# Shaping a minibinder against a tRNA methyltransferase

A tryptophan, flanked by two prolines, sits in a loop of the tRNA (guanine-N(7)-)-methyltransferase from Alicyclobillus. It belongs to our target site, along with a glycine-rich loop and several charged and aromatic side chains. The binder is a 64-residue miniprotein.

Target sequence: MRFRTGHRLEKWLEGGRDHLFDAYQGDPAAWYQALTEPIALEIGCGRGGFIRQMARLHPETRFVGVDRVLAVAAKAAYGAALYGLGNLSFLVGDVERFGPLWTEPRVAWLYLNFSDPWPKKRHHKRRLTAPAKLAWYAQWMRPEAWLEQKTDNLEFFEWSLESFRASGWEIAEVERGFPPGDPGGTLSGKYVQTEYETRFRQLGQPIYYLRARPAR

Starting binder: DFEDELLDALERYLPDGDAYYLYFRMRRYMRYHPDDRFTRRLRRNLGNIEDLLEDFIINYDDFD

The predicted pose of the binder on its target:
């Protein structure tokens, strides 16, 4: 999606330009190759609250947030610029288009936080945990890498567990609700809370969590 | 019903893939902000979906 005009979008694009790559216009394969490892990636990053916190906690790691909507990614990139986070990049693009172009295993951690549940059966292929997506993630992920999913949607979580199992992934951790905790010193996002997650918890919603990796 | 009307309004303005992504993001927003000003405005009038969508992205979308 693209807005035709808007002083806000123009401001975000200009101010955040060093933090934003447009995969609709550029070459996402070349961009991916140019990143410095270790790399941690969030698909569906929204305004970037999660990935920005991660970038602050781990200045040695390259964090990448992906969103398909230009205005959303531009706002997130502008935020990275305001906080001076040189290790934080955003990609605006469609994972269905750029995902197959990334064939080298370079990603150390992959985060799927509160992605769209697509409740109707005919849309399940669009879920970020669908088998086609998992096949791309497996090509991107280093042997020691982990994928983490958080969601407030029980049906989507149980469906995702089946998708990982059917795709031959090892599921190392499952939480059907868990309390807040300290983030620790690892690249795990399990205990990194955003305002978005905090709202679900305040409403009494359990947060479902899993950690998985491709079987070797 | 309202959910069908919202999706139809977004589809008239946006490509299908973007319409669905923003539709679900707006519905989750409404679920967790049932009584706020934007949710009430959205329920009342979908006639200017372009303005509603722009306002949502700039001022209300809290997905992070």
């Amino acid at each position: 999606m693209r807005f035709r005009t808007g002083h806000r979008l123009e401001k975000w694009l200009e101010g955040g330009r060093d933090h934003l790559f447009d995969a609709y216009q550029g070459d996402p394969a070349a961009w991916y190759q140019a990143l410095t490892e270790p790399i941690a990636l969030e698909i569906g990053c929204g305004r970037g609250g999660f990935i920005r916190q991660m970038a602050r906690l781990h200045p040695e790691t390259r964090f990448v947030g992906v969103d398909r909507v230009l205005a959303v990614a531009a706002k997130a990139a502008y935020g990275a610029a305001l906080y001076g986070l040189g290790n934080l990049s955003f990609l605006v693009g469609d994972v269905e288009r750029f995902g197959p172009l990334w064939t080298e295993p370079r990603v150390a951690w992959l985060y799927l936080n509160f992605s769209d549940p697509w409740p109707k059966k005919r849309h399940h292929k669009r879920r970020l945990t669908a088998p086609a997506k998992l096949a791309w993630y497996a090509q991107w992920m280093r042997p020691e890498a982990w994928l983490e999913q958080k969601t407030d949607n029980l049906e989507f979580f149980e469906w995702s567990l089946e998708s990982f199992r059917a795709s031959g992934w090892e599921i190392a951790e499952v939480e059907r609700g868990f309390p807040p905790g300290d983030p620790g010193g690892t690249l795990s996002g399990k205990y990194v809370q955003t305002e978005y997650e905090t709202r679900f918890r305040q409403l009494g919603q359990p947060i479902y969590y899993l950690r998985a990796r491709p079987a070797r | 019903d309202f959910e069908d009307e919202l999706l139809d309004a977004l589809e008239r303005y946006l490509p299908d893939g973007d319409a669905y992504y923003l539709y679900f993001r707006m519905r989750r927003y409404m679920r967790y902000h049932p009584d706020d000003r934007f949710t009430r405005r959205l329920r009342r009038n979908l006639g200017n979906i372009e303005d509603l969508l722009e306002d949502f992205i700039i001022n209300y979308d809290d997905f992070d």

Structures and outcomes alike are computed, not measured, with each effect judged by comparing predicted interfaces. Every mutant is made from the working design, the best binder so far, and compared with it. Mutations are always in the binder and carry forward only where stated.

## 1. Positions 22 and 28

What follows from changing leucine 22 to serine and arginine 28 to leucine?

Result: The mutant scores far below the starting design and cannot be placed reliably. Within binder helix 2, Leu22 only grazes the target, whereas Arg28 forms a salt bridge with target Asp152 and hydrogen-bonds to the Phe114 backbone. Leucine can do neither, which probably matters, though the mutations are not separated.

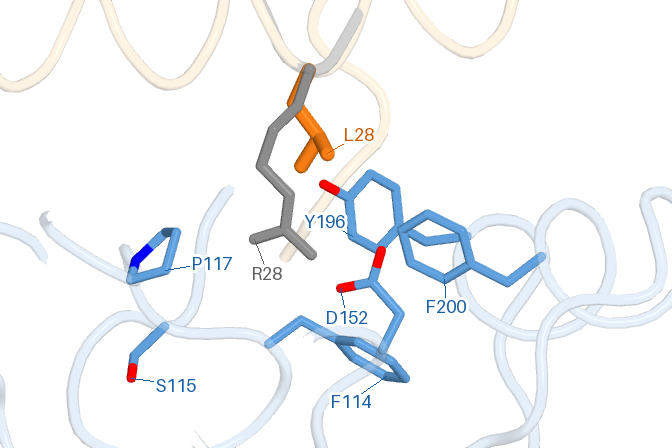
Arginine 28 to leucine, overlaid on the earlier pose, with the old side chain gray, the new one orange and target residues including Phe114 and Asp152 blue. The close-ups each come from a single predicted structure, whose polar contacts are dashed; the text follows the consensus of the predictions, so the two can differ.

## 2. Positions 31 and 33

How does the binder fare with arginine 31 to phenylalanine and histidine 33 to phenylalanine?

Result: It comes out behind in the prediction, with an uncertain pose. Binder Arg31 makes little contact, but loop residue His33 hydrogen-bonds to target Arg199. A phenylalanine ring cannot supply that bond, which may contribute.

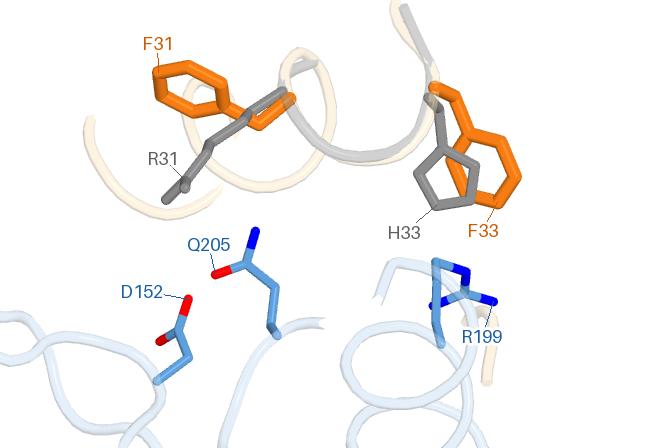
Arginine 31 and histidine 33 to phenylalanine, overlaid on the earlier pose beside target Asp152, Arg199 and Gln205.

## 3. Position 60

What does tyrosine 60 to glycine do?

Result: The mutant scores below the working design and lacks a dependable pose. Binder Tyr60 has no consistent target partner, so contacts do not explain this. Flexible glycine may destabilize helix 4.

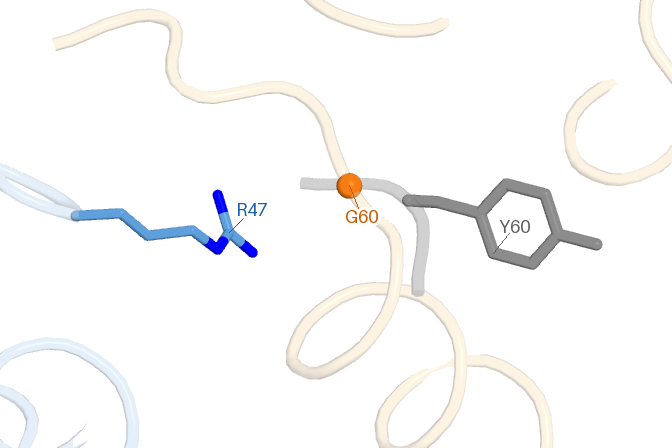
Tyrosine 60 to glycine, shown with target Arg47.

## 4. Position 63

What happens on changing phenylalanine 63 to leucine?

Result: The mutant falls far behind, and its placement becomes unclear. From the binder's terminal loop, Phe63 rests against target Gly44, Cys45, Gly46, Phe114 and Tyr196, while its backbone bonds to that of Arg47. Leucine is also hydrophobic, so the ring's size and flatness seem important.

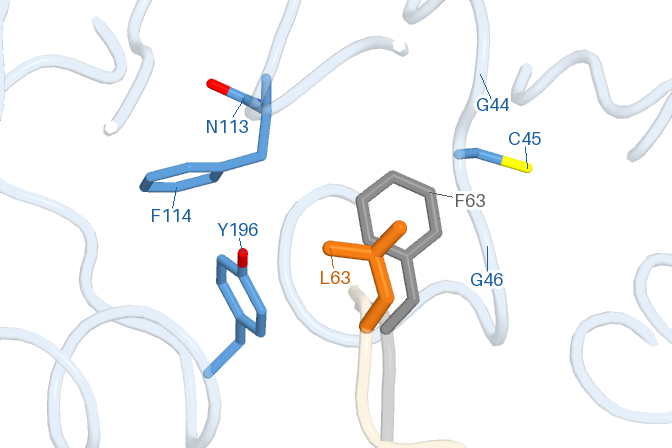
Phenylalanine 63 to leucine, among target Cys45, Gly46, Phe114 and Tyr196.

## 5. Position 17

How does glycine 17 to glutamate compare?

Result: It scores far above the working design and takes its place. Where glycine hardly reaches target Arg68, Glu17 forms a salt bridge, apparently outweighing repulsion from target Asp94 and Glu96. Glutamate may also steady helix 2. Elsewhere, binder Asp16 gains a bridge to target Arg126, binder Arg25 switches from target Asp67 to Asp116, and binder Arg28 loses its bridge.

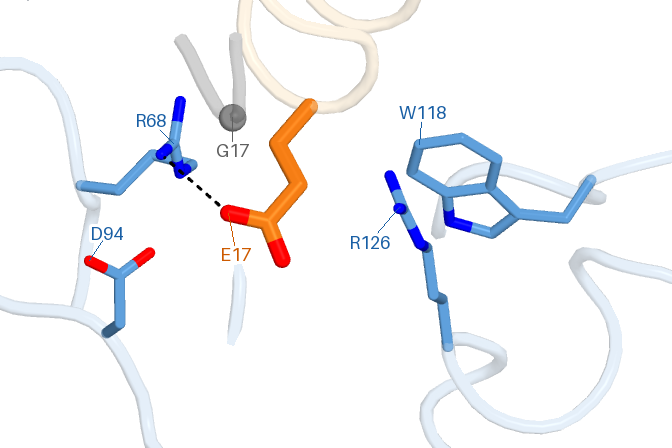
Glycine 17 to glutamate, with target Arg68, Asp94 and Arg126.

## 6. Positions 58 and 61

What comes of isoleucine 58 to glutamate with aspartate 61 to phenylalanine?

Result: The pair comes out ahead in the prediction, and both are kept. In helix 4, Ile58 lies against target Arg8 and Trp12; Glu58 meets Thr5 and Arg8 and makes a backbone hydrogen bond to Lys75. Binder position 61 trades a backbone bond to target Arg47 for packing on Gly46 and Val72, a plausible surface for a ring. Binder Arg28 also regains its bridge to target Asp152. Neither mutation can be credited alone.

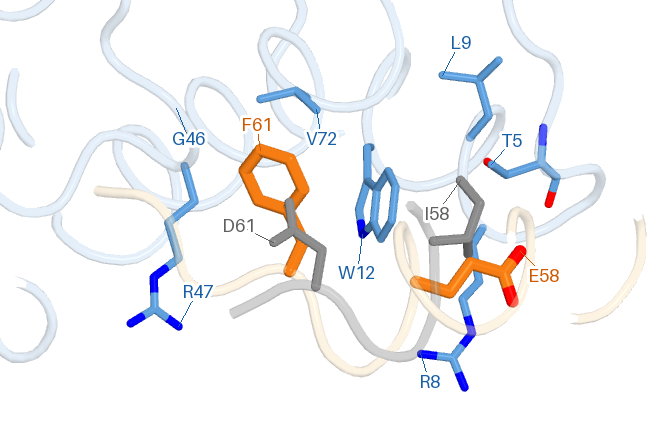
Isoleucine 58 to glutamate and aspartate 61 to phenylalanine, with target Thr5, Arg8, Gly46 and Val72.

## 7. Positions 18 and 25

Where do aspartate 18 to tryptophan and arginine 25 to asparagine leave the binder?

Result: It lands far below the working design, with no trustworthy pose. Binder Asp18 pairs with target Arg68, and binder Arg25 with target Asp116. Removing both charges likely deprives helix 2 of its anchoring.

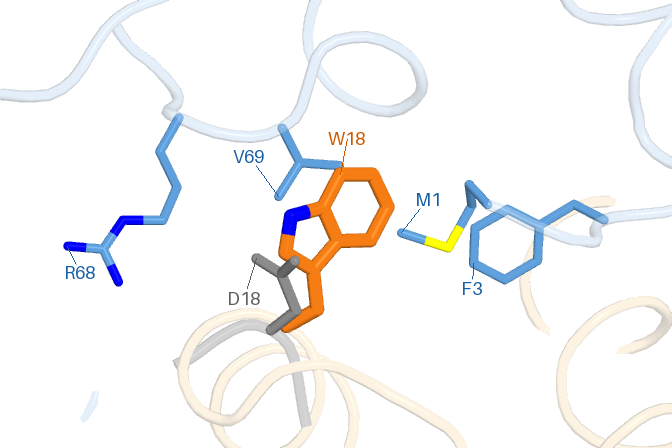
Aspartate 18 to tryptophan, near target Met1, Arg68 and Val69.

## 8. Position 16

What is the effect of aspartate 16 to phenylalanine?

Result: The prediction puts this mutant far behind. The ring lies against target Trp118, His123 and Arg126, but the salt bridge to Arg126 disappears, as does that between binder Glu17 and target Arg68. Charge pairing seems worth more here than added packing.

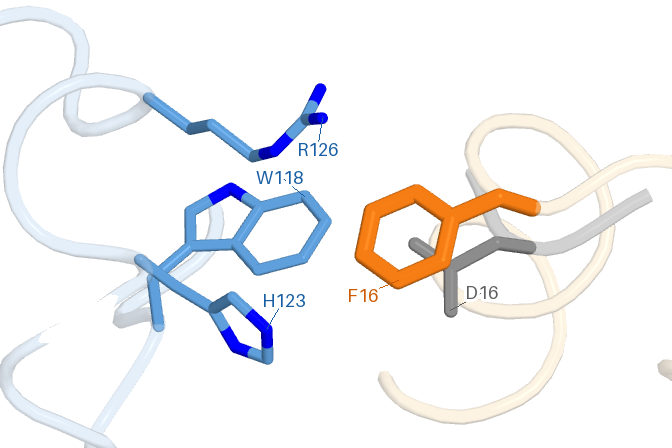
Aspartate 16 to phenylalanine, beside target Trp118, His123 and Arg126.

## 9. Position 20

How does tyrosine 20 to phenylalanine fare?

Result: It scores far below the working design. Both rings contact target Trp118 and His123, so local contacts leave the drop unexplained, although distant ones rearrange. The hydroxyl may suit the polar surroundings.

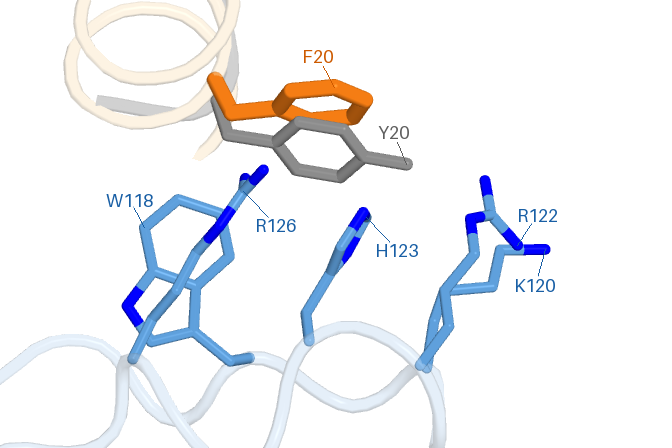
Tyrosine 20 to phenylalanine, with target Trp118, Arg122 and His123.

## 10. Positions 17 and 36

What happens with glutamate 17 to glycine and aspartate 36 to glutamate?

Result: The mutant comes out far behind. Glycine gives up the bridges Glu17 now makes to target Arg68 and Arg126, and binder Asp16 loses its bridge too. Loop position 36 has no lasting contact either way. Together with mutant 5, this points to position 17.

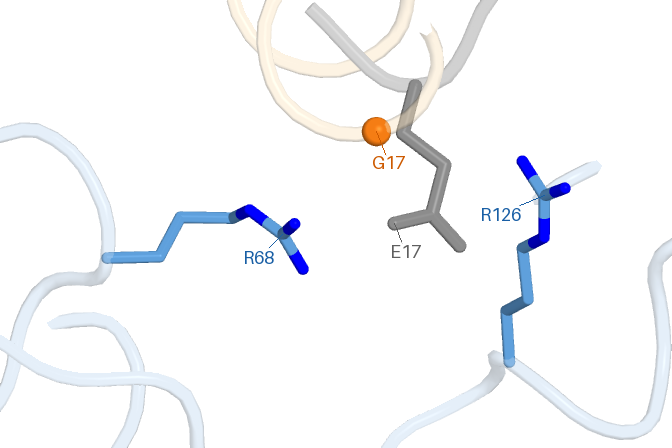
Glutamate 17 to glycine, with target Arg68 and Arg126.

## 11. Positions 28 and 64

What do arginine 28 to tyrosine and aspartate 64 to glutamate bring?

Result: Together they score far below the working design, and the binder moves. Tyr28 hydrogen-bonds to target Asp152 but lacks arginine's charge and its bond to Phe114. Binder Asp64 bridges to target Arg47 and nestles against Gly49 and Thr194, whereas the longer Glu64 makes only glancing contact. Either loss could be responsible.

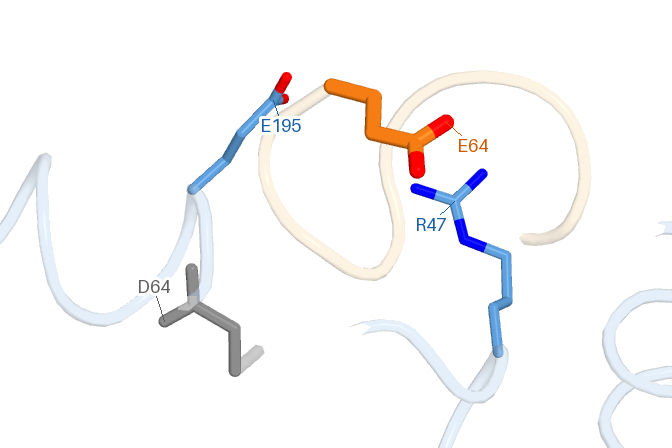
Aspartate 64 to glutamate, near target Arg47 and Glu195, with the old binder overlaid on the new pose.

## 12. Positions 20 and 61

How do tyrosine 20 to glycine and phenylalanine 61 to methionine compare?

Result: The mutant trails far behind, in an altered pose. Gly20 gives up nearly all packing on target Trp118 and His123 and may loosen helix 2. Binder Met61 keeps target Val72 but exchanges Gly46 for Arg47. Their separate costs are unknown.

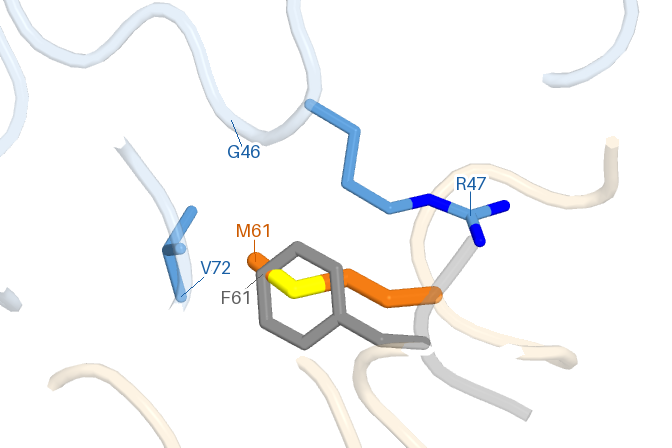
Phenylalanine 61 to methionine, with target Gly46, Arg47 and Val72.

## 13. Positions 58 and 63

What follows from glutamate 58 to alanine and phenylalanine 63 to histidine?

Result: This pair scores far below the working design. Ala58 still finds target Arg8 and Trp12, but binder His63 merely brushes target Arg47, abandoning phenylalanine's pocket. A smaller, more polar ring may fit poorly there, though alanine could contribute.

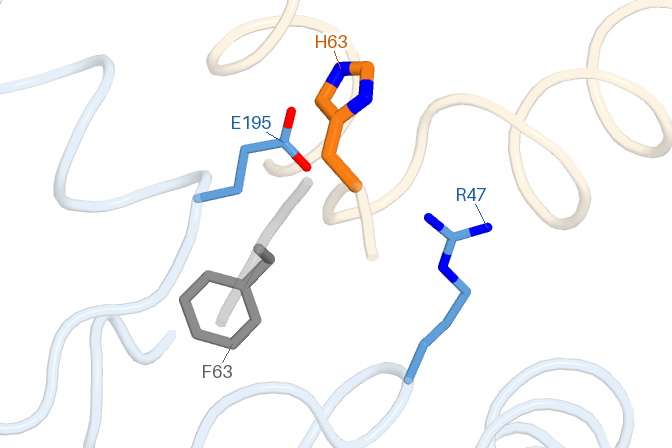
Phenylalanine 63 to histidine, near target Arg47 and Glu195, with the old binder overlaid on the new pose.

## 14. Position 63

What does phenylalanine 63 to tyrosine do?

Result: It comes out far behind in the prediction. The ring leaves target Cys45, Gly46, Phe114 and Tyr196 for Glu195 and Arg199. The pocket may have no room or partner for a hydroxyl.

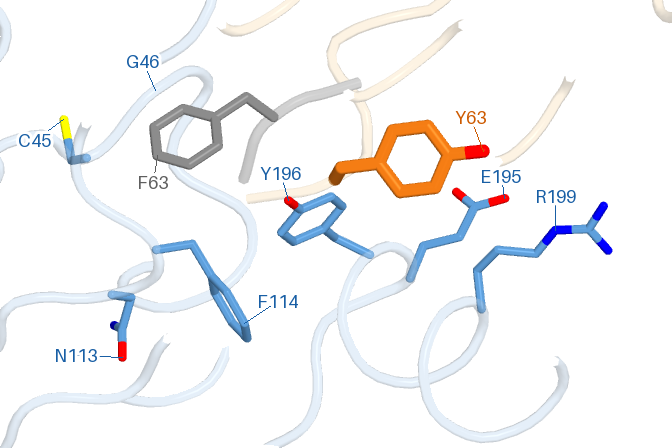
Phenylalanine 63 to tyrosine, with target Phe114, Glu195, Tyr196 and Arg199.

## 15. Positions 25 and 28

How does the binder respond to arginine 25 to leucine and arginine 28 to glutamine?

Result: It scores far below the working design, and its position is unresolved. The arginines pair with target Asp116 and Asp152, respectively. Neither replacement is charged, suggesting that this acidic region favors positive partners.

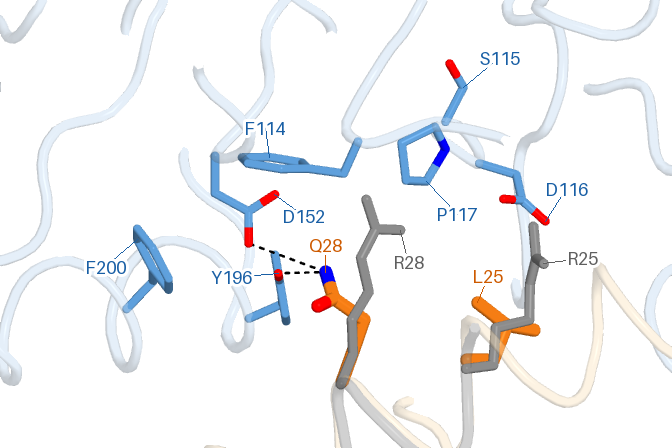
Arginine 25 to leucine and arginine 28 to glutamine, with target Phe114, Asp116 and Asp152.

## 16. Positions 17 and 24

What comes of glutamate 17 to glutamine with phenylalanine 24 to isoleucine?

Result: The mutant falls far behind and sits differently. Gln17 offers target Arg68 a hydrogen bond in place of a salt bridge. Binder Phe24 covers target Asp116, Pro117, Trp118 and Pro119, a loop that isoleucine scarcely reaches. Lost charge and lost ring surface may both count.

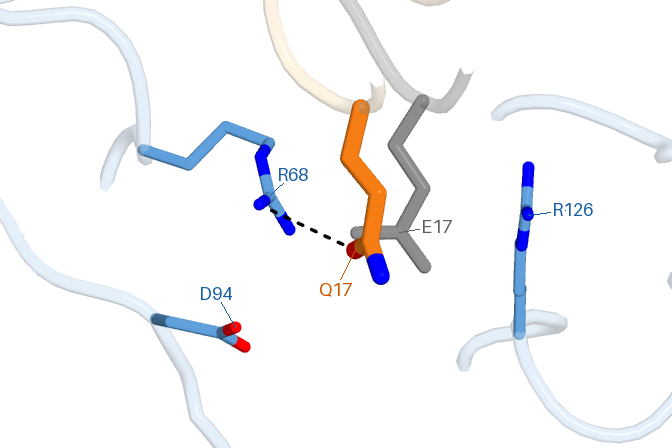
Glutamate 17 to glutamine, with target Arg68, Asp94 and Arg126.

## 17. Positions 24 and 64

What happens with phenylalanine 24 to asparagine and aspartate 64 to tryptophan?

Result: The mutant scores far below the working design, and the pose changes. Asn24 only skims target Trp118. Binder Trp64 settles on target Tyr196, Phe200 and Leu203, giving up aspartate's bridge to Arg47. The new packing apparently cannot offset these losses.

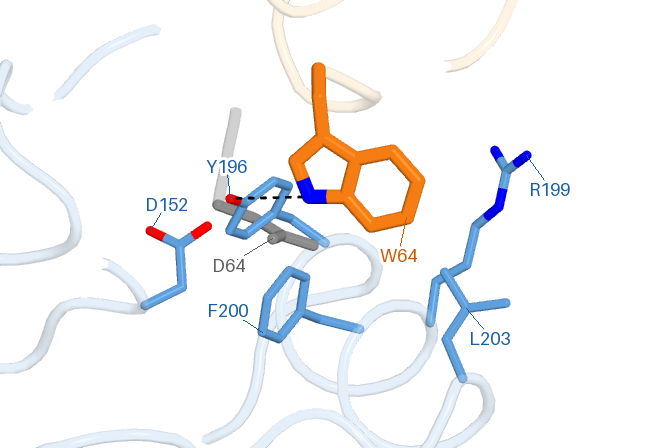
Aspartate 64 to tryptophan, near target Tyr196, Phe200 and Leu203, with the old binder overlaid on the new pose.

## What this target wants

Mutant 6 is the best overall, scoring far above the start with a confidently predicted interface. It carries glycine 17 to glutamate, isoleucine 58 to glutamate and aspartate 61 to phenylalanine.

Final binder: DFEDELLDALERYLPDEDAYYLYFRMRRYMRYHPDDRFTRRLRRNLGNIEDLLEDFIENYFDFD

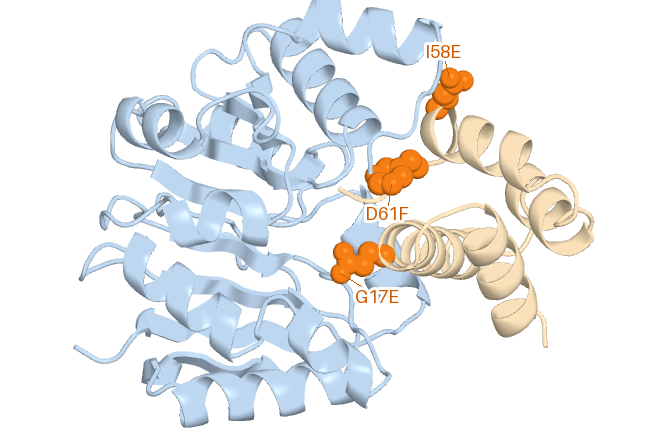
The final complex, with the target pale blue, the binder pale orange and side chains that differ from the start as orange spheres.

The predictions favor matched charges along binder helix 2: acids at 16, 17 and 18 for target Arg68 and Arg126, then arginines at 25 and 28 for target Asp116 and Asp152. Between them, binder Tyr20 and Phe24 supply rings for the region around target Trp118. Of these positions, only 16, 17 and 20 are tested singly.

At the binder's tail, the predictions favor phenylalanine at 63, against the target's glycine-rich loop, Phe114 and Tyr196. Paired mutations also support glutamate at 58, phenylalanine at 61 and a short acid at 64, beside target Arg47.

To preserve predicted binding, avoid trading salt bridges for hydrophobic bulk or putting glycine into the helices. Treat even similar rings with caution, since removing a hydroxyl at 20 or adding one at 63 carries a large computed cost.